# Side-chain substitutions in a nanobody modelled against a probable subtilase-type protease inhibitor

## The starting interface

The starting design was a 112-residue nanobody (VHH) that sat against a helix, neighbouring strands and loops of its target, a probable subtilase-type protease inhibitor. All structures described here were computed, and every effect on binding is a prediction rather than a measurement. Residues are numbered sequentially along each chain, not by an antibody scheme.

Target sequence: MLRRSAAISAATLLCLAGAAGTAEAGSTSLYAPSAVVLSVGKGTDSGAFTVLRAATLSCMPGPSGTHPAPKAACAELKAGFAGGGFEGLLASPNPDRACPQHFDPVTVTLDGVWEGTRTSWQYTFSNACVMGVTLNGGEAFAF

Starting binder sequence: EVQLVESGGGLVQAGGSLRLSCVASGITSSVNNMAWYRQPPGNERDWVATINGVFIDYADSVKGRFTVSRDNAKNTLYLQMNSLEPEDTATYYCWDLRRDIWGQGTLVTVSS

Folding the sequences together gives this model.
């Protein structure tokens, strides 16, 4: 009568992984979820943005979702995540990969949870050529 | 290794049409990120068009006359060129943005 109540409370608080764990040996762990909605569209932020496509992506647990290449997208996002955002996806300028200078903006967004933290990130490119070059032909927003 | 081969160039009269093809050989990309550039004789390469996922964009000088399309099953990018003008004379190149590789080009000559 004395044992279960106290032990269950302490063990539940220390070893909780969102669901009840089974045996023992540190097998129950908390995971840091990574699950986001990605979108691509025309325009800039703030109401001028028309979403053309969106995809769900779960990387932990995962990879899964409606994204056409979830394994590659998750690997790319994991590698590009730094400082609370995904600026690591953005290539440095390369003059040998020059794009035209016209302004027909395209925007990508990422919203959800990344490594346990509520995350919202977006980036606007001056045109679709600049998007392709700056994302280095990456998979995450190529749907 | 991936290689791009352009074809379909040639001599055409002003007002005529040509269809260029760019065939990617080797590993198939899961990404539709390609572009057309052209280099007029003695000049720098100029951007013509981009297809990047759902986005298709054209240079003002070709808009309404040129159309880009892609057949992913055949790993082929197309450029349909209508209402050709002498200033469209150039070597046309396709560019794979993901792999950062260029084809060798196909010459288009538009005569008056």
């Amino acid at each position: 009568m004395l044992r279960r109540s106290a032990a269950i409370s302490a063990a539940t608080l220390l070893c909780l992984a969102g669901a009840a764990g089974t045996a023992e040996a540190g097998s129950t762990s908390l995971y840091a979820p990574s699950a986001v909605v990605l979108s691509v569209g025309k325009g800039t932020d703030s109401g001028a943005f028309t979403v053309l496509r969106a995809a769900t992506l779960s990387c932990m647990p995962g990879p899964s979702g409606t994204h056409p290449a979830p394994k590659a997208a998750c690997a790319e996002l994991k590698a590009g995540f730094a400082g609370g955002g995904f600026e690591g996806l953005l290539a440095s300028p390369n003059p040998d990969r020059a794009c035209p200078q016209h302004f027909d903006p395209v925007t990508v967004t990422l919203d959800g949870v990344w490594e346990g933290t509520r995350t919202s990130w977006q980036y606007t490119f001056s045109n679709a050529c600049v998007m392709g070059v700056t994302l280095n032909g990456g998979e995450a927003f190529a749907f | 290794e991936v290689q791009l081969v352009e074809s379909g160039g040639g001599l055409v009269q002003a007002g005529g049409s040509l269809r260029l093809s760019c065939v990617a050989s080797g590993i198939t990309s899961s990404v539709n990120n390609m572009a057309w550039y052209r280099q007029p004789p003695g000049n720098e390469r100029d951007w013509v068009a981009t297809i990047n996922g759902v986005f298709i964009d054209y240079a003002d000088s070709v808009k309404g006359r040129f159309t880009v399309s892609r057949d992913n099953a055949k790993n082929t990018l197309y450029l349909q060129m209508n209402s050709l003008e002498p200033e469209d004379t150039a070597t046309y190149y396709c560019w794979d943005l993901r792999r950062d590789i260029w084809g060798q080009g196909t010459l288009v000559t538009v005569s008056s």

In the binder's framework, Tyr37 hydrogen-bonded to the backbone of target Ala98, and Trp47 rested against target Pro100 and His102. In CDR2, Asn52 bonded to the backbone of target Ala128, Val54 and Phe55 lay on the strands, and Asp57 bonded to target His102. In CDR3, Trp95 and Leu97 bridged target Arg97 and the helix, while Arg98 and Asp100 formed salt bridges with target Glu139 and Arg97, respectively.

Each trial made one substitution in the binder and was compared with the baseline, the best design up to that point.

## CDR3 beside target Arg97

The first trial introduced D100N, and the predicted outcome was a decline in binding. The binder's Asp100 had lain against target Arg97 in a salt bridge, whereas the variant could not be placed with confidence. Asparagine has nearly the same shape but no charge, which suggests that the acid was useful beside this arginine.

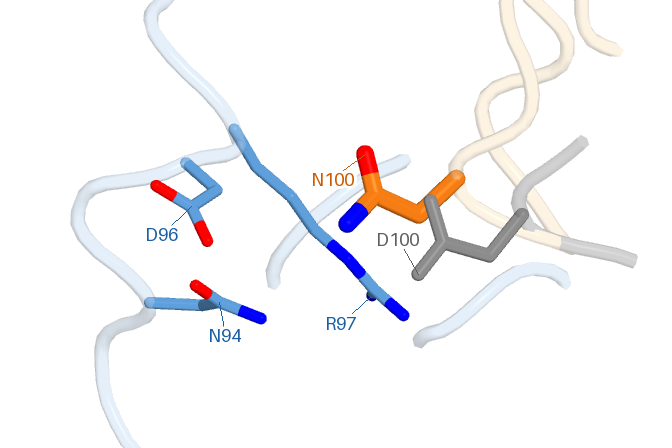
D100N near target Asn94, Asp96 and Arg97, with the old side chain in gray, the new one in orange and target residues in blue. Only one of the repeated predictions is pictured each time, with dashes for its possible hydrogen bonds; a bond that most other predictions lack is treated as absent in the text.

With L97T, the predicted affinity fell sharply. The binder's Leu97 had touched target Gly132 and hydrogen-bonded through its backbone to target Arg97; threonine gave no reliable binding arrangement. Being shorter and more polar, it probably covered the helix less well.

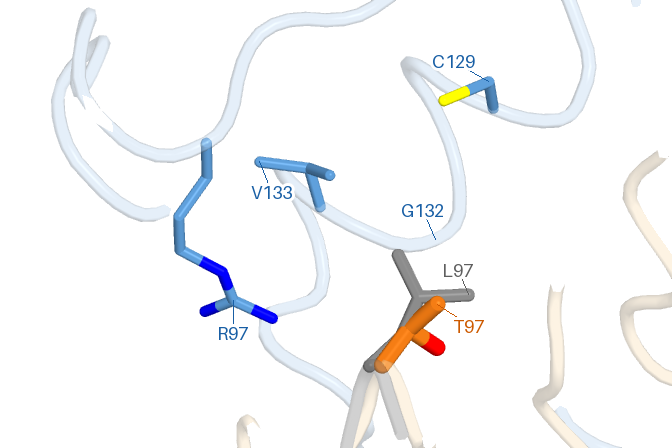
L97T beside target Arg97, Cys129, Gly132 and Val133.

Judged against the baseline, L97R conferred greatly diminished binding in the model. No dependable complex emerged to show what became of the leucine's contacts. Arginine would bring a long, charged side chain to a largely nonpolar patch near target Arg97, plausibly a poor match in both shape and charge.

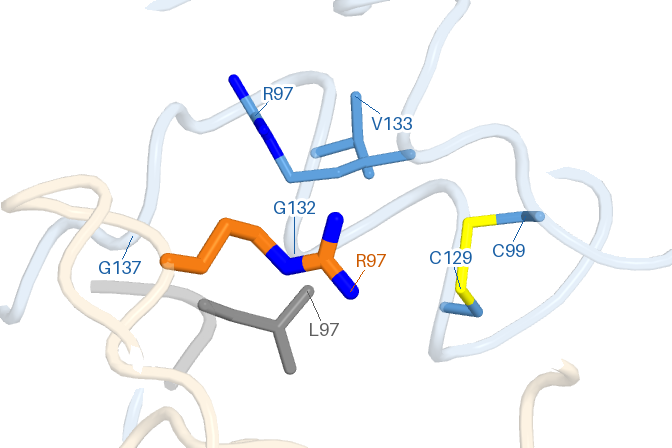
L97R among target Arg97, Cys99, Cys129, Gly132, Val133 and Gly137.

## CDR1 near target Glu139

As for S30T, the binder was predicted to bind about as well as before. Serine and threonine alike only grazed target Glu139, so the added methyl group apparently mattered little. The binder's Asn33 gained a hydrogen bond to the backbone of target Gly137 without evident benefit, and the starting design remained the baseline.

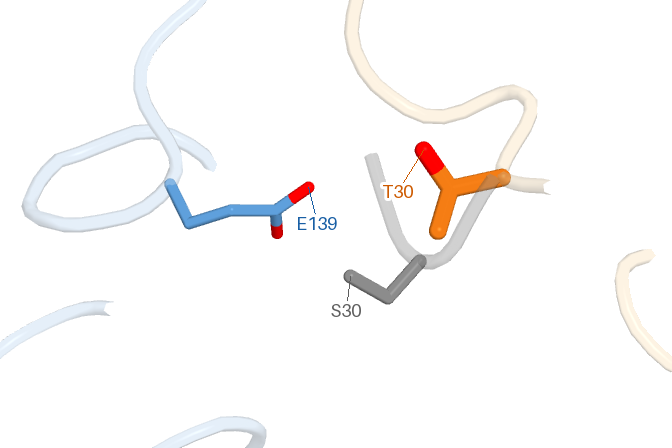
S30T near target Glu139.

## CDR2 at the helix and His102

The next trial introduced N52A, and the predicted outcome was an improvement. In CDR2, the hydrogen bond from Asn52 to the backbone of target Ala128 gave way to nonpolar contact with the same residue. Elsewhere, the binder's Trp95 gained contact with target Ala98 and Cys99, and its Asn32 bonded to target Glu139 as the Arg98 salt bridge disappeared. A small side chain may have let the binder settle more closely, while sparing the cost of stripping water from an amide. N52A was carried forward into the baseline.

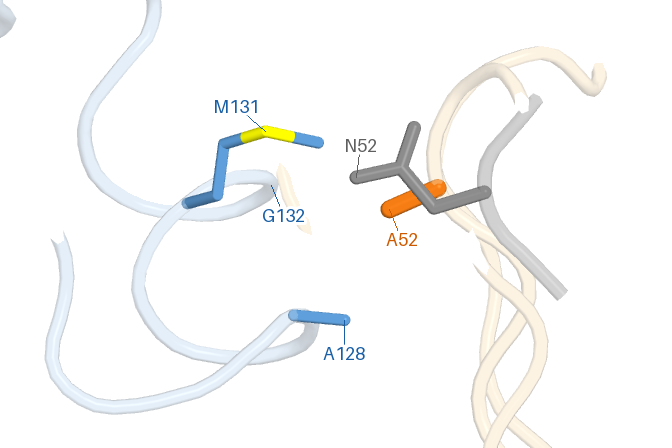
N52A beside target Ala128, Met131 and Gly132.

With A52D, the expected affinity dropped steeply. Alanine had fitted against target Ala128, but the aspartate variant had no trustworthy placement. A carboxylate is costly to bury and, unlike the original amide, cannot donate a hydrogen bond to a backbone carbonyl, which may explain the loss.

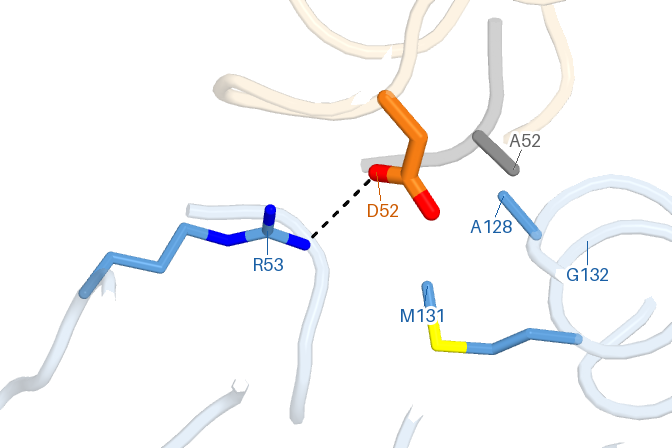
A52D near target Arg53, Ala128, Met131 and Gly132.

Relative to the baseline, D57H conferred much weaker predicted binding. The binder's Asp57 had hydrogen-bonded to target His102 while lying close to the like-charged target Asp104. Histidine would remove that repulsion, yet no convincing complex was obtained, suggesting that the bond was worth more than the repulsion cost.

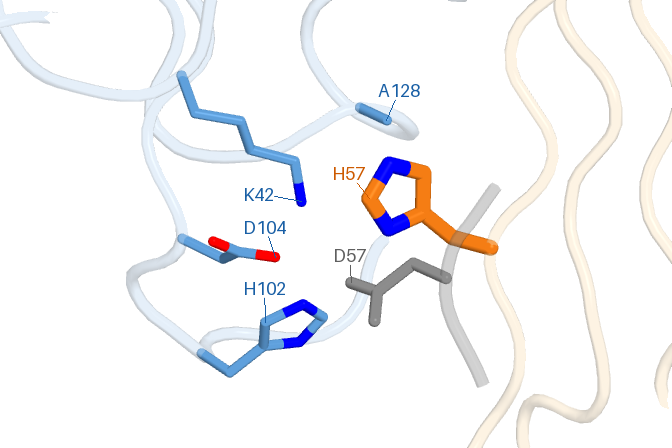
D57H among target Lys42, His102, Asp104 and Ala128.

## CDR3 and CDR1 over target Gly132

As for L97P, the binder ended up binding far worse in the model. In this baseline, Leu97 covered target Cys129, Gly132 and Val133 and kept its backbone bond to target Arg97. Proline lost the bond and merely brushed target Gly132, Asn136 and Gly137, while the binder's Trp95 left target Ala98 and Cys99. Proline has no backbone NH and restricts the chain, so it probably disturbed the seating of CDR3 as well as removing the leucine's reach.

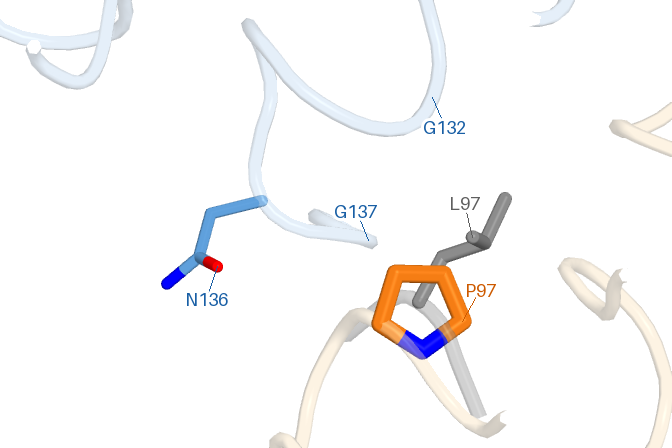
L97P near target Gly132, Asn136 and Gly137, with the old binder laid onto the new pose.

N33G was then made in CDR1, and the predicted result was a decline. Asn33 had rested on target Gly132, whereas glycine made no persistent contact. At target Glu139, the salt bridge from the binder's Arg98 returned and the bond from its Asn32 was lost. Removing the side chain may have left a gap over the helix or loosened the loop.

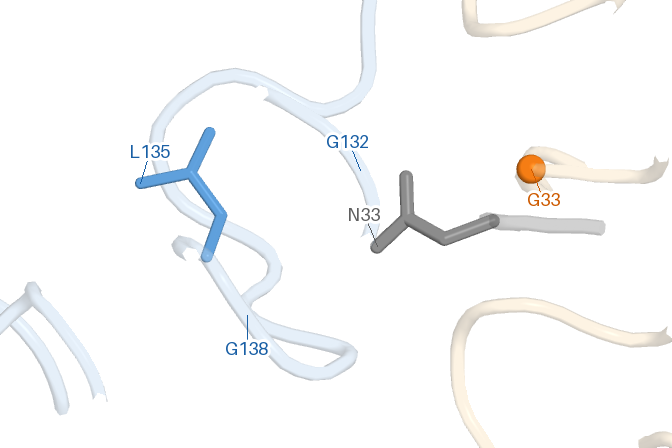
N33G near target Gly132, Leu135 and Gly138.

## The CDR2 surface around Phe55

With A52P, the predicted affinity fell markedly. Proline kept the contact with target Ala128 and added target Met131, but the binder's Phe55 lost both. The binder's Asn33 gained bonds to the backbone of target Gly137 and Gly138, while its Asn32 lost the bond to target Glu139. The rigid ring seems to have shifted the phenylalanine off the helix, at a cost the new contacts did not repay.

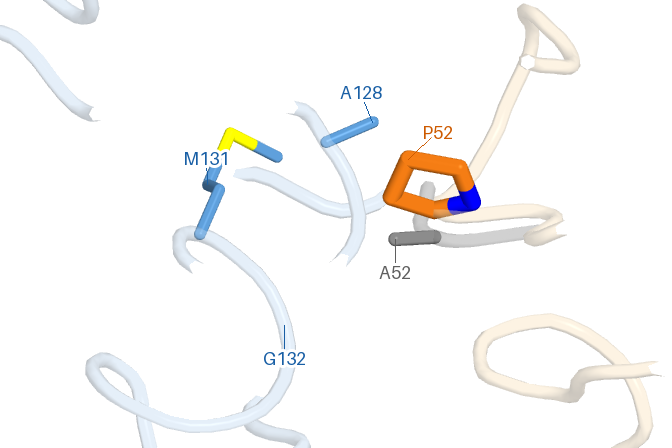
A52P beside target Ala128, Met131 and Gly132.

Measured against the baseline in the model, D57S conferred greatly reduced binding. The aspartate's hydrogen bond to target His102 dwindled to a glancing contact, and the binder's Asn32 lost its bond to target Glu139. Serine was probably too short to replace the carboxylate, despite relieving the repulsion from target Asp104.

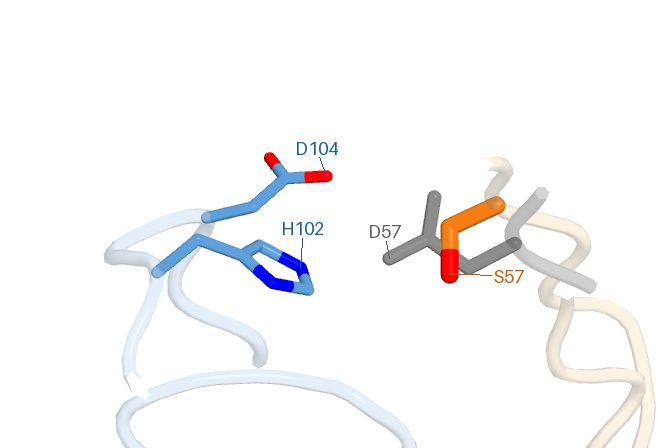
D57S near target His102 and Asp104.

As for D57Y, the binder was expected to bind far worse. The variant found no credible position on the target, so no replacement for the bond to target His102 could be identified. With smaller and larger side chains both failing, the aspartate's particular reach and hydrogen-bond acceptance appeared to matter.

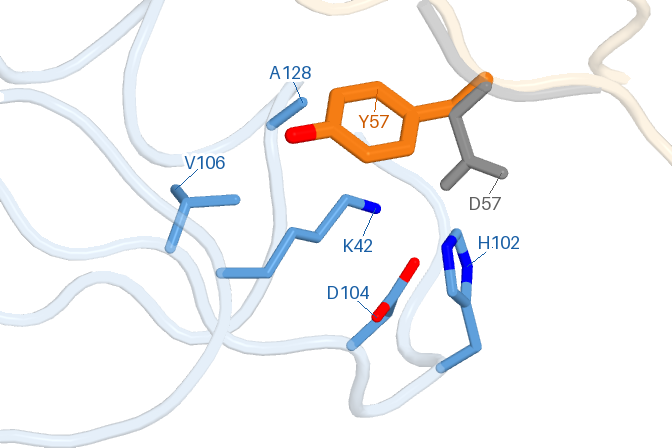
D57Y among target Lys42, His102, Asp104, Val106 and Ala128, with the variant laid onto the earlier design's pose.

## CDR3, CDR1 and the loop beyond the helix

The following trial introduced R99K, and the predicted outcome was essentially no change. The binder's Arg99 had only skimmed target Arg97, and lysine made no lasting contact, as might be expected of a peripheral position. The bond from binder Asn32 to target Glu139 vanished without apparent penalty. The substitution was not retained.

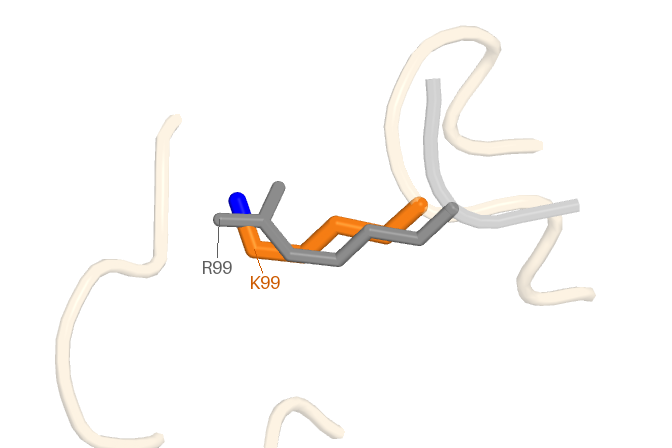
R99K, with no target residue close enough to be drawn.

With R98N, the predicted affinity rose. The binder's Arg98 had lain along target Asn136 and Gly137, with a backbone bond to target Arg97. Asparagine kept the Asn136 contact and instead hydrogen-bonded to the backbone of target Gly132. The binder's Trp95 exchanged target Val133 for Cys129, and its Asn32 again lost the bond to target Glu139. Because the arginine had no salt bridge in this baseline, a short amide able to engage the helix backbone was plausibly more useful. R98N joined N52A in the baseline.

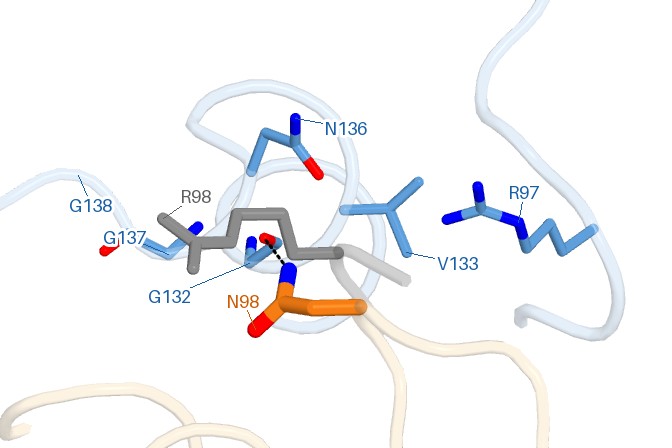
R98N among target Arg97, Gly132, Val133, Asn136, Gly137 and Gly138.

Compared with this new baseline, N33Q conferred much poorer predicted binding. The binder's Asn33 had lightly touched target Gly132 and Gly137; glutamine lightly touched target Met131 and Gly132, and binder Asn98 gained contact with target Gly137. These small shifts did not explain so large a loss, although the glycine and glutamine results together suggested a preference for asparagine's size.

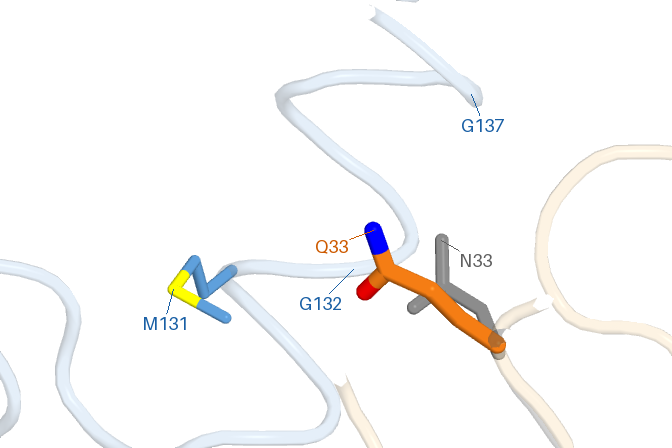
N33Q near target Met131, Gly132 and Gly137.

As for L97W, the binder ended up with far weaker predicted binding. Leucine had covered target Cys129, Gly132 and Val133 and bonded through its backbone to target Arg97, but the tryptophan variant could not be positioned reliably. The indole was probably too bulky, implying that hydrophobicity alone was insufficient here.

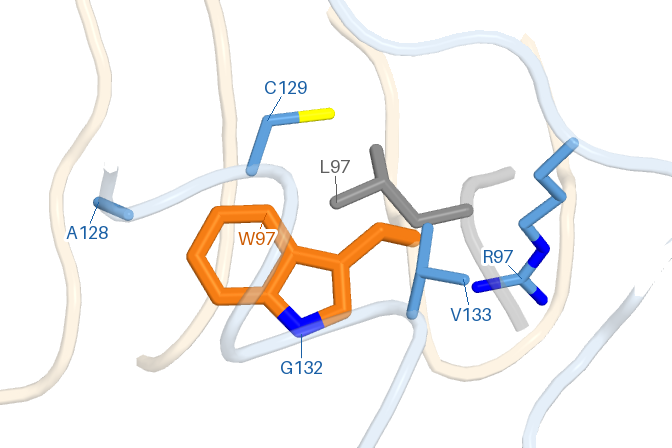
L97W among target Arg97, Ala128, Cys129, Gly132 and Val133.

## The resulting interface

The best design overall carried N52A+R98N. It was predicted to bind far better than the starting design, with an interface modelled at moderate confidence.

Final binder sequence: EVQLVESGGGLVQAGGSLRLSCVASGITSSVNNMAWYRQPPGNERDWVATIAGVFIDYADSVKGRFTVSRDNAKNTLYLQMNSLEPEDTATYYCWDLNRDIWGQGTLVTVSS

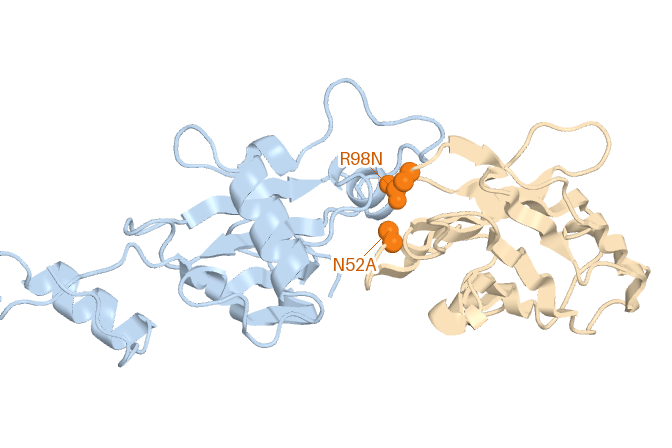
The final complex, with the target in pale blue, the binder in pale orange and side chains that differ from the start as orange spheres.

The predictions favored a close fit to the target's helix: a small nonpolar alanine at binder position 52 against Ala128, leucine at 97 over Cys129, Gly132 and Val133, and asparagine at 98 bonding to the Gly132 backbone. They also favored asparagine at binder position 33 and aspartate at 57, facing target His102. Aspartate was preferred at 100, beside target Arg97, although the final model showed contact there without a salt bridge. The binder's Tyr37, Trp47, Thr50, Val54, Phe55 and Trp95 supplied the remaining, largely aromatic surface, but were never varied.

Conservative substitutions at binder positions 30 and 99 were tolerated, and bonds to target Glu139 appeared dispensable. The predictions argued against aspartate or proline at 52, against shorter, bulkier, charged or rigid residues at 97, against removing or lengthening the side chain at 33, and against giving up the acid at 57 or 100.